# Designing a Nanobody Against the CRISPR Protein Csm2

The target is Csm2 from Bacillota, a protein of the CRISPR system Cms; the chain used here may be one domain of it. The binder is a nanobody, a single antibody domain that makes contact mainly through three loops, CDR1, CDR2 and CDR3. Numbering runs sequentially along each chain as shown, not by an antibody scheme.

Target sequence: MKKCVEKAEAVITSLQKNRIKGITTNKLRNLLSLTNFLFDMSRQEGDVLSEEMQERVAYTRMRFAYEAGRDQEVKEFIEKAELMTVMKAIGNSKSRLEQFCRYMESLVGFHKFYFESEGR

Starting binder sequence: EVQLVESGGGLVQPGGSLRLSCTASGMISDIIAMGWYRQAPGNQRELAATIASLGRTKYADSVKGRFTISRDKNTVYLQMNSLKPEDTAVYYCHLYLLSEGLRLVDYWGQGTQVTVSS

Here is the predicted structure of the unmutated complex.
């Protein structure tokens, strides 16, 4: 839990420190929307994820790869946050799926915290 | 289901010091940031200082060098030195939290009055 929040802050501040034009809030929200329902659905799962749930995670990972192919800012964010690796590591683990969902929301939270003051 | 309890405000002469504290209680999960905002009469609420989960701080230009924010777990402190009449305001504790249900939420304290006057 704490590791996800701390990693998320480090990723976001790294984007800011390098002065890289980062992913916009809208693009980040769009990326997050691909993970909609994963957390809520995971609460109905046992410690070992059902095949249906594992397929949903795999599909989400494919959608992230598609978005990375379409948009360089999205690609750079996915790479910096290591999202493809993190999603692959979920496997059949409910705990890792929930950590991923918390990590995604933490990324959104720190992005809003650090970048909205710039785009006001 | 989160409560913020502020203390440390009051009346002080120019050049004086005050230390504000604010403790978050209740269902505290992952803290994104804590901080202090202030509002003078007739003005909008503005940032004074924030501290994020890894300890990175931000300060308004008007308070840099005079105010120091720090955090110990669920308690945030604002050390205010070399106070000026322009620092007179209600100071609000702010908590930016990622809840157990994965919602990003802001909580605000009731505010504590700081008055800097001769």
């Amino acid at each position: 839990m704490k590791k996800c929040v701390e990693k998320a802050e480090a990723v976001i501040t790294s984007l800011q420190k390098n002065r890289i034009k980062g992913i916009t809030t809208n693009k980040l929200r769009n990326l997050l929307s691909l993970t909609n329902f994963l957390f809520d659905m995971s609460r109905q799962e046992g410690d070992v994820l059902s095949e249906e749930m594992q397929e949903r995670v795999a599909y989400t990972r494919m959608r992230f790869a598609y978005e990375a192919g379409r948009d360089q800012e999205v690609k750079e964010f996915i790479e910096k946050a290591e999202l493809m690796t993190v999603m692959k590591a979920i496997g059949n683990s409910k705990s890792r799926l929930e950590q991923f969902c918390r990590y995604m929301e933490s990324l959104v939270g720190f992005h809003k915290f650090y970048f909205e003051s710039e785009g006001r | 289901e989160v409560q913020l309890v502020e203390s440390g405000g009051g009346l002080v002469q120019p050049g004086g010091s005050l230390r504000l504290s604010c403790t978050a209680s209740g269902m505290i999960s992952d803290i994104i940031a804590m901080g202090w905002y202030r509002q003078a009469p007739g003005n909008q609420r503005e940032l004074a200082a924030t501290i994020a989960s890894l300890g990175r701080t931000k300060y308004a230009d008007s308070v840099k060098g005079r105010f120091t924010i720090s955090r110990d777990k669920n308690t945030v402190y604002l050390q205010m030195n070399s106070l000026k009449p322009e620092d007179t305001a209600v100071y609000y504790c702010h908590l930016y939290l990622l809840s157990e249900g994965l919602r990003l939420v802001d909580y605000w304290g009731q505010g504590t009055q700081v008055t800097v006057s001769s």

The site lies mostly on helices. One stretch, near the start of the target, carries Val5, Glu6, Glu9, Ala10 and Thr13. Another runs from Arg102 to Tyr114 and includes Glu105, Val108, Gly109 and the aromatic residues Phe110 and Phe113. Phe39 and Asp40 lie at one edge. The surface is therefore mixed, with greasy and aromatic patches among charged residues.

In the starting design, CDR1 and CDR2 cover the first stretch and the aromatic residues, while CDR3 follows the second. Structures and outcomes alike are computed, not measured: each verdict on binding reflects how a structure prediction model rates that variant's interface.

## The Middle of CDR2 and the Leucines of CDR3

The first mutant is Leu98→Ile/Leu104→Ile, both in CDR3. Predicted binding is much weaker, and the current lead remains the starting design. There, binder Leu98 packs on target Glu105 and Ser106, and Leu104 on target Val108 and Gly109. With both isoleucines the model no longer places the binder reliably. Isoleucine is as greasy as leucine but branches differently, so shape may matter here; the pair does not show at which position.

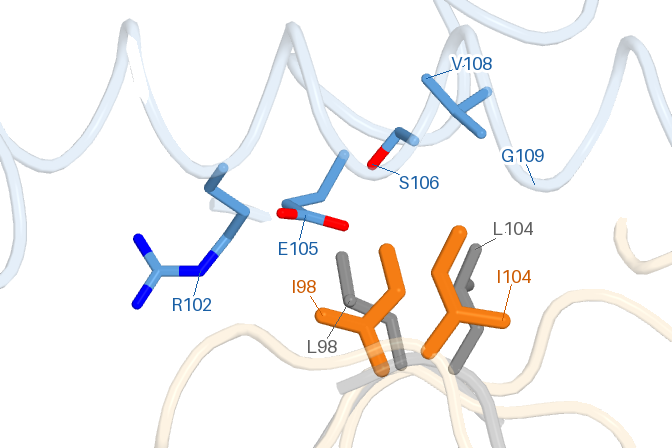
Leu98→Ile/Leu104→Ile near target residues Arg102, Glu105, Ser106, Val108 and Gly109, with the old side chains gray, the new ones orange and the target's residues blue. Here and below, any dashes link polar atoms that lie close in one sampled model; the description keeps to bonds found in a majority of the models.

Next comes Ala52→Phe/Ser53→Ala in CDR2, which is computed to be highly unfavorable, so the lead is kept. Ala52 touches only target Phe113, whereas Phe52 reaches Phe110, Phe113 and Tyr114. Ser53 bonds to target Glu9 through both backbone and side chain; Ala53 keeps only the backbone bond. Elsewhere the binder even gains contacts, among them a hydrogen bond from Lys58 to the backbone of Tyr114. The contacts do not explain so large a drop.

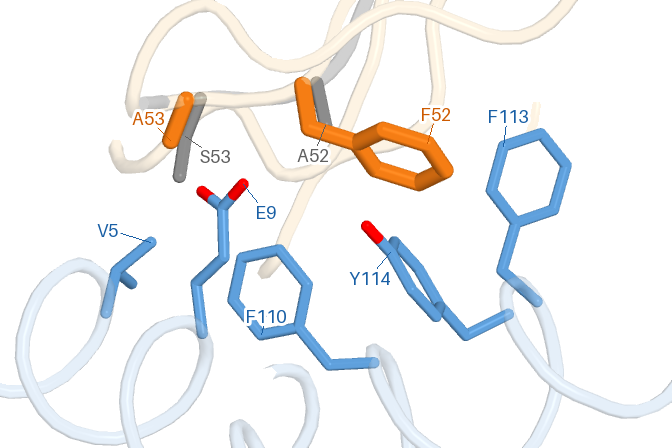
Ala52→Phe/Ser53→Ala near target residues Val5, Glu9, Phe110, Phe113 and Tyr114.

Ser53→Val/Leu104→Thr is expected to be a much weaker binder than the current lead, which stands. Val53 gives up the side-chain hydrogen bond to target Glu9 and packs on Phe110 instead. Thr104 makes only slight contact with target Gly109 and loses Val108, and Leu98 lets go of Ser106. A plausible reason is that threonine, smaller and more polar than leucine, covers the greasy surface poorly, though the two mutations are not separated.

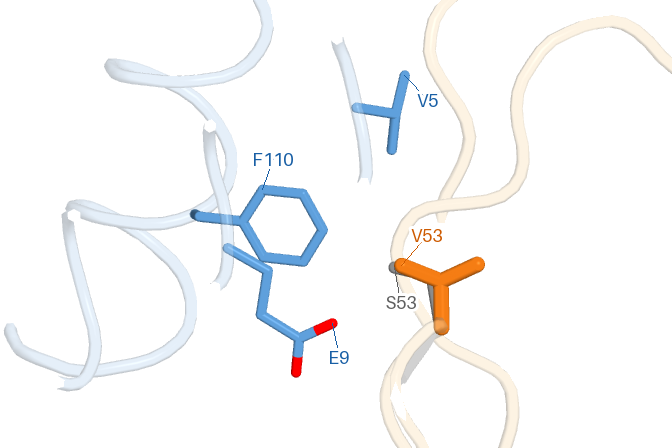
Ser53→Val near target residues Val5, Glu9 and Phe110.

In Arg56→Asn/Leu98→Ile, predicted binding is essentially unchanged, and the lead is not replaced. Arg56, in CDR2, packs on target Thr13 and Tyr114 and hydrogen-bonds to Gln16; Asn56 instead bonds to and packs on Tyr114. Ile98 keeps both of Leu98's partners. Lys58 gains a bond to the backbone of target Phe113, but Ser53 loses its side-chain bond to Glu9. Gains and losses may simply cancel. Isoleucine at 98 is evidently tolerable in this pairing.

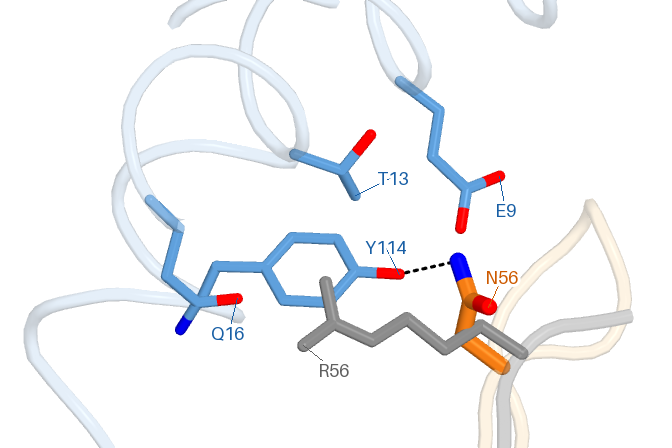
Arg56→Asn near target residues Glu9, Thr13, Gln16 and Tyr114.

## The CDR3 Tip and Its Neighbors

Leu98→Val/Gly101→Ser is predicted to diminish binding, and the lead holds. Val98 still packs on target Glu105 but no longer on Ser106, while Ser101, like Gly101, only grazes Phe39. In CDR2, Ser53 loses its side-chain bond to Glu9 and Leu54 its packing on Ala10. The interface thins in several places, which may account for the drop, but neither mutation can be singled out.

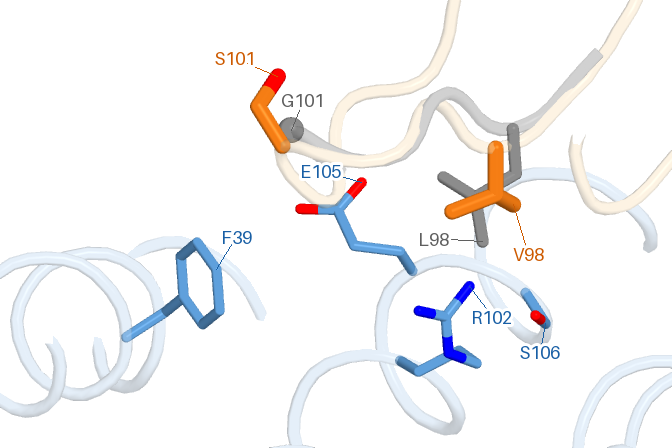
Leu98→Val/Gly101→Ser near target residues Phe39, Arg102, Glu105 and Ser106.

Thr50→Leu/Leu102→Phe fares far worse than the current lead in predicted binding, and neither mutation is kept. Thr50, in CDR2, packs on target Phe113. Leu102, in CDR3, packs on target Phe39, Cys101, Arg102 and Glu105. The model finds no dependable placement for the mutant. Both new side chains are larger, so crowding is a reasonable suspicion, at one position or both.

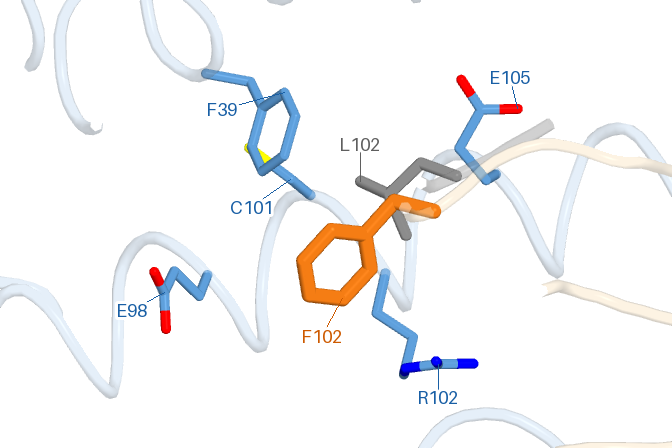
Leu102→Phe near target residues Phe39, Glu98, Cys101, Arg102 and Glu105.

Leu102→Ser/Leu104→Lys is computed to be strongly unfavorable, leaving the lead in place. Here too the predicted placement becomes unreliable. Ser102 is too small to offer leucine's greasy surface, and Lys104 brings a positive charge to the spot where Leu104 packs on target Val108 and Gly109. That charge, with no acidic partner assured, is a likely part of the problem, although the pair leaves the blame shared.

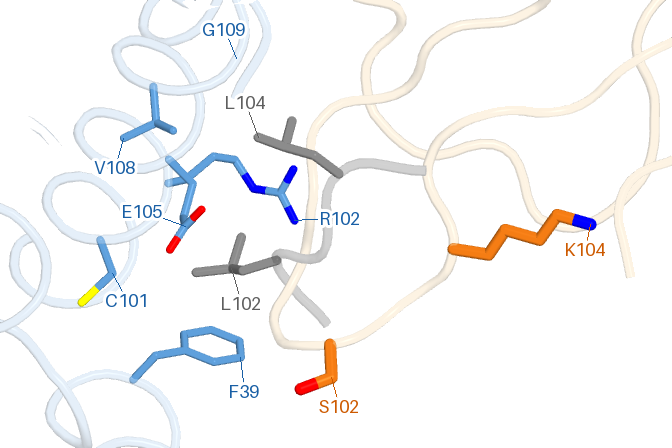
Leu102→Ser/Leu104→Lys laid onto the earlier design's pose, near target residues Phe39, Cys101, Arg102, Glu105, Val108 and Gly109.

With Asp30→Gln/Leu98→Asp, predicted binding is much weaker, and the lead does not change. Asp30, in CDR1, packs on target Val5 and forms a salt bridge with target Arg102. Once both mutations are in, the pose is no longer trustworthy. Charge offers a simple reading: neutral Gln30 cannot form that salt bridge, and Asp98 sets a negative charge near target Glu105, also negative.

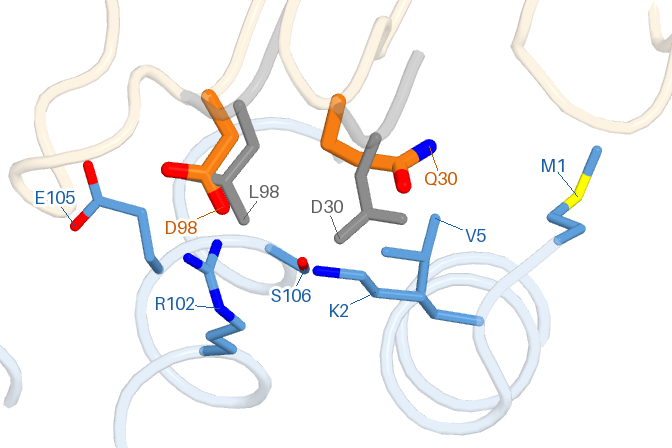
Asp30→Gln/Leu98→Asp near target residues Met1, Lys2, Val5, Arg102, Glu105 and Ser106.

## CDR2 Over the Aromatic Patch, and Outer CDR1

Ala52→Leu/Leu98→Val/Leu102→Gly is expected to be a stronger binder, and all three mutations enter the current lead. Leu52 packs on target Phe110, Phe113 and Tyr114, where Ala52 reached only Phe113. Val98 packs on target Arg102 and Glu105, and its backbone bonds to Arg102. Gly102 keeps only faint contact with its old neighbors, while Ile32 in CDR1 gains Ser106, Gly109 and Phe113. Wider greasy cover may help, but Phe52 had the same partners in a much weaker mutant, so contacts at 52 cannot settle the matter.

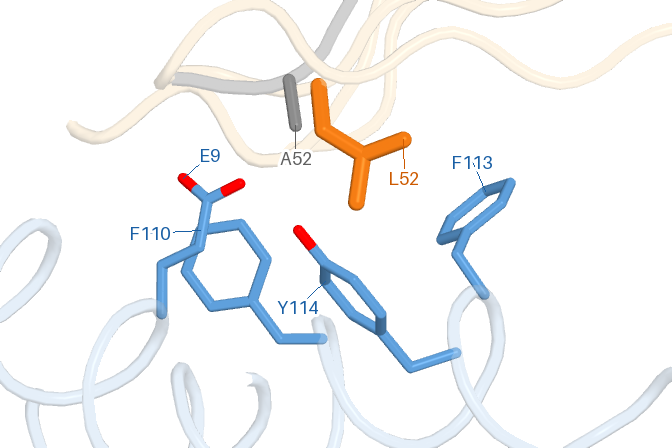
Ala52→Leu near target residues Glu9, Phe110, Phe113 and Tyr114.

Ser29→Phe/Ile31→Val, in CDR1, leaves predicted binding about level with the current lead, so neither mutation is carried forward. Residue 29 has only marginal contact with target Arg102, and residue 31 with Val5 and Phe110, before and after alike. The one listed loss is Leu52's packing on Phe110. Positions this peripheral probably have little to give or take when the changes are uncharged.

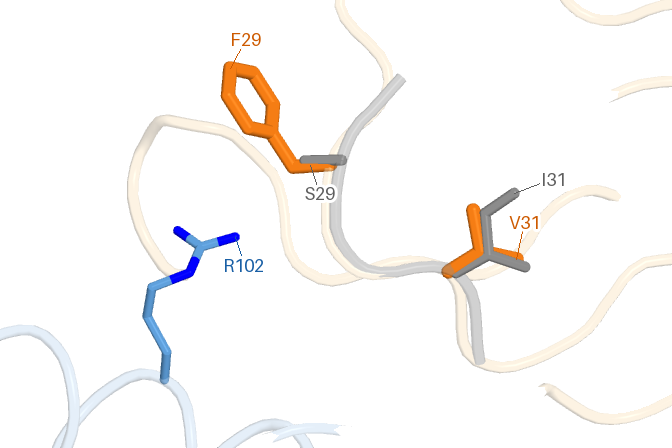
Ser29→Phe/Ile31→Val near target residue Arg102.

## The Far End of CDR3

Gly102→Ile/Arg103→Pro is predicted to diminish binding greatly, and the lead keeps Gly102 and Arg103. Arg103 is well connected: it forms a salt bridge with target Asp40, packs on Asn36 and hydrogen-bonds to that residue's backbone. In the mutant, the binder has no reliable position. Proline carries no charge and cannot replace the salt bridge, a sufficient reason for concern, though Ile102 may contribute.

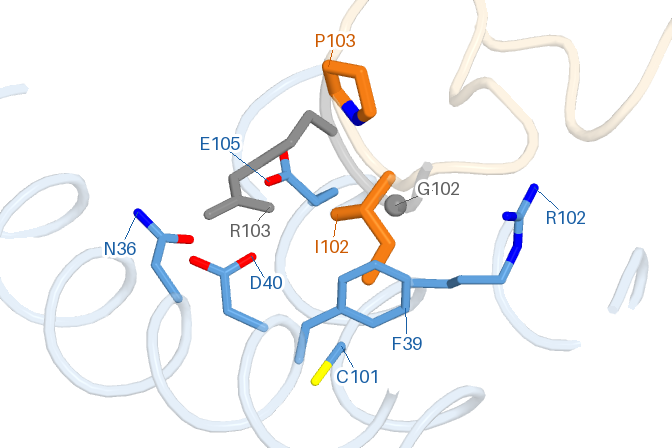
Gly102→Ile/Arg103→Pro near target residues Asn36, Phe39, Asp40, Cys101, Arg102 and Glu105.

Leu104→Phe/Asp106→Phe is computed to be far less favorable than the current lead, which is retained. Leu104 packs on target Glu105, Val108 and Gly109, and its backbone bonds to Glu105. Asp106 has only a light touch on target Lys112. With two phenylalanines the model loses confidence in the pose. The space filled by leucine may not admit a bulkier aromatic ring, but the effect of residue 106 is not separated.

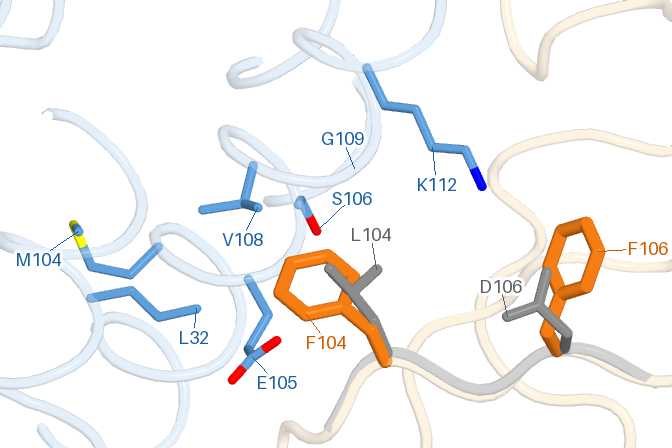
Leu104→Phe/Asp106→Phe laid onto the earlier design's pose, near target residues Leu32, Met104, Glu105, Ser106, Val108, Gly109 and Lys112.

## CDR2 Beside the Acidic Helix

Leu54→Arg/Gly101→Met is expected to be a weaker binder, and the lead is unaltered. Arg54 retains both the packing on target Glu9 and the backbone bond to it, and Met101 adds packing on target Arg43. Leu52, however, loses Phe110. An arginine near glutamates sounds attractive, yet no salt bridge appears, so its charge may go unrewarded.

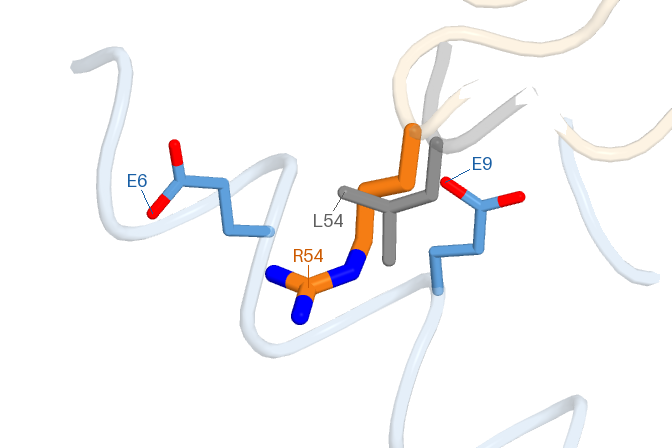
Leu54→Arg near target residues Glu6 and Glu9.

For Ser53→Ile/Tyr96→Phe/Gly101→Ser, predicted binding is weaker than for the lead, which carries on as before. Ile53 still packs on target Phe110 but loses the side-chain hydrogen bond to Glu9. Phe96 keeps Tyr96's packing on target Gly109, Lys112 and Phe113, and Ser101 loses a slight touch on Arg43. The lost polar link at 53 is one candidate cause, since isoleucine has nothing to replace it; the other two mutations remain possible contributors.

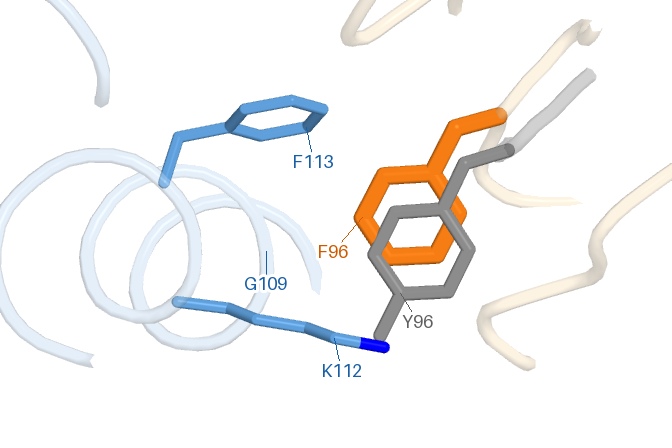
Tyr96→Phe near target residues Gly109, Lys112 and Phe113.

Ile28→Val/Arg56→Asn is predicted to boost binding, and both mutations join the current lead. Residue 28, in CDR1, has no steady contact with the target either way. Arg56 bonds to target Gln16 and packs on Tyr114; Asn56 hydrogen-bonds to both Glu9 and Tyr114, and Leu54 recovers Ala10. The compact polar side chain seems to suit this corner. When Asn56 appeared earlier beside Ile98, without the bond to Glu9, binding was predicted to be unchanged.

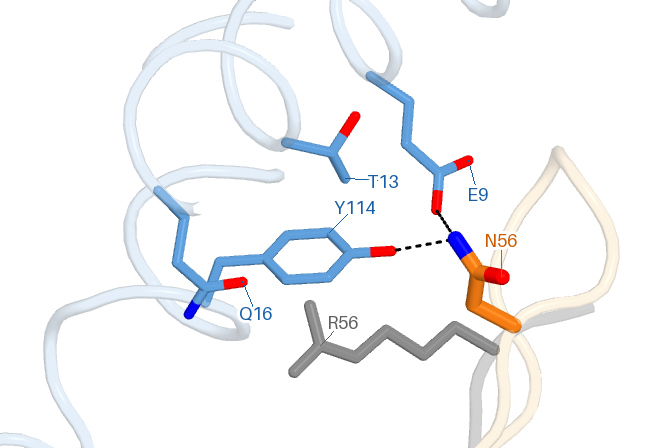
Arg56→Asn near target residues Glu9, Thr13, Gln16 and Tyr114.

Leu52→Ser/Ser53→Arg is computed to be favorable, and it becomes the current lead. Ser52 gives up packing on target Phe110 but hydrogen-bonds to Glu9 and Tyr114 and still packs on Phe113. Arg53 exchanges Ser53's bonds to Glu9 for a salt bridge with target Glu6, plus packing on Val5 and Phe110. Some packing by Ile32, Leu54 and Tyr96 is lost. The pairing of positive arginine with negative glutamate is a likely reason for the gain, though Ser52 arrives with it.

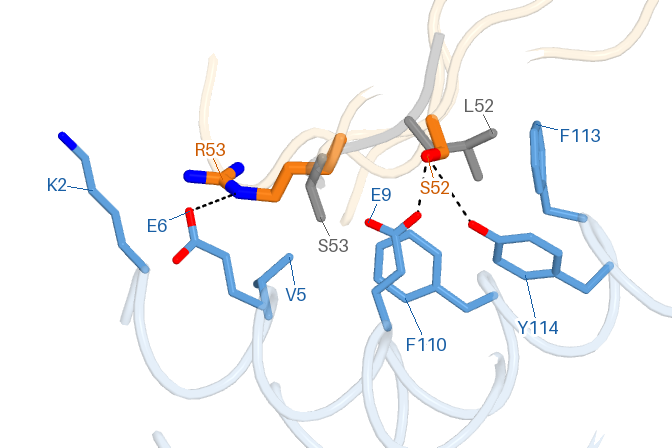
Leu52→Ser/Ser53→Arg near target residues Lys2, Val5, Glu6, Glu9, Phe110, Phe113 and Tyr114.

## All Three Loops at Once

Ile31→Arg/Asn56→Leu/Gly102→Glu is expected to be a much weaker binder, so the lead keeps its residues. Asn56 hydrogen-bonds to and packs on target Tyr114, while residues 31 and 102 lie at the margins of contact. The mutant has no dependable pose. Leucine cannot make the side-chain hydrogen bond that asparagine does, which may be part of the cause; the two new charges cannot be excluded.

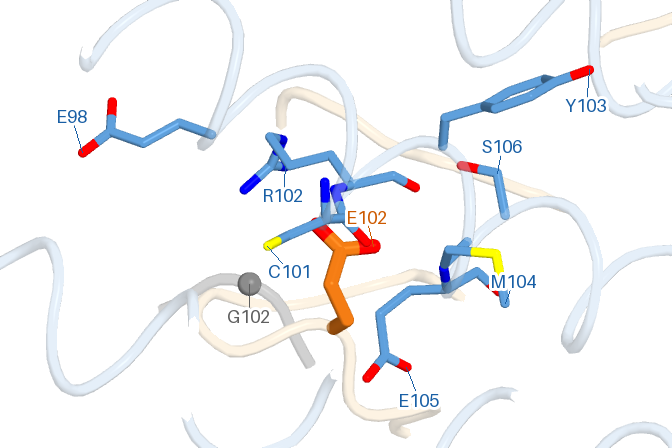
Gly102→Glu laid onto the earlier design's pose, near target residues Glu98, Cys101, Arg102, Tyr103, Met104, Glu105 and Ser106.

Asp30→Gly/Tyr96→Asp/Gly102→Ser gives much weaker predicted binding than the current lead, and none of it is adopted. Gly30 loses the salt bridge to target Arg102 and nearly all contact with Val5. Asp96 holds no steady contact, where Tyr96 packed on target Gly109 and Lys112. Ser102 only skims Phe39. Arg53 shifts its salt bridge from Glu6 to Glu9, and Thr50 loses Phe113. Removing useful side chains from both CDR1 and CDR3 plausibly explains the fall, without ranking the three mutations.

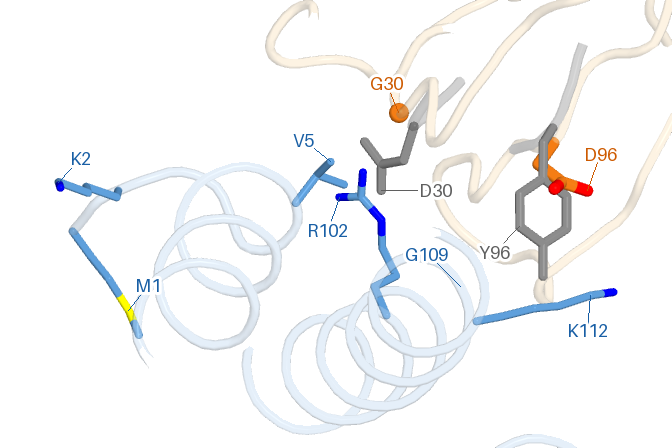
Asp30→Gly/Tyr96→Asp near target residues Met1, Lys2, Val5, Arg102, Gly109 and Lys112.

## The Final Design

The overall best is the lead established by Leu52→Ser/Ser53→Arg. Against the starting design it carries Ile28→Val, Ala52→Ser, Ser53→Arg, Arg56→Asn, Leu98→Val and Leu102→Gly, and its predicted binding is much stronger.

Final binder sequence: EVQLVESGGGLVQPGGSLRLSCTASGMVSDIIAMGWYRQAPGNQRELAATISRLGNTKYADSVKGRFTISRDKNTVYLQMNSLKPEDTAVYYCHLYLVSEGGRLVDYWGQGTQVTVSS

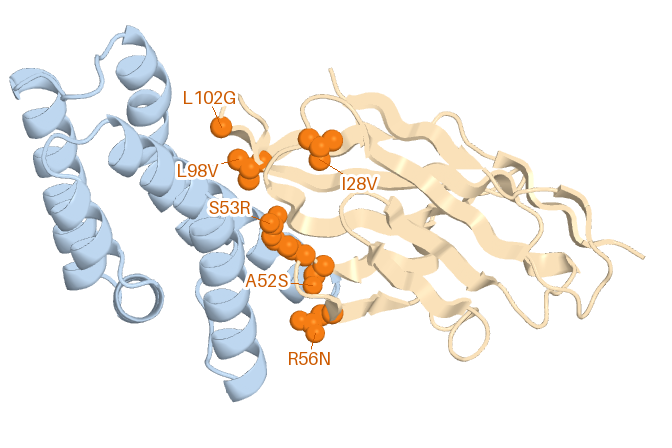
The whole final complex, with the target pale blue, the binder pale orange and the side chains that differ from the start shown as orange spheres.

## What This Target Wants From a Binder

The predictions favor a binder that matches charge on the rim and fits compact side chains between. In CDR1, they favor an acidic residue at 30, facing target Arg102: both replacements tested, glutamine and glycine, come out much weaker, though always in company. In CDR3, Arg103 answers target Asp40, and its one replacement, proline, also fares badly.

At CDR2, position 53 does best with arginine, which reaches target Glu6; alanine, valine and isoleucine all appear in weaker mutants. Position 56 favors asparagine, able to bond to Tyr114, over leucine. Position 52 is subtler: leucine and then serine each arrive with a gain, while phenylalanine arrives with a large loss. Leu54 is better left greasy than made arginine, as far as one mutant can show.

Leucine at 104 is the most consistent preference in CDR3. Isoleucine, threonine, lysine and phenylalanine all accompany large losses, although never alone. Position 98 accepts valine or isoleucine in some settings, but aspartate looks risky near target Glu105. Position 102 favors glycine in the improved background, where isoleucine, glutamate and serine all accompany large losses. Tyr96 is best kept, with aspartate the clearest replacement to avoid.

The broader lesson is that more contact does not guarantee a better prediction. Because nearly every mutation was tested in company, these preferences are best treated as hypotheses for single-mutation tests and, ultimately, for experiment.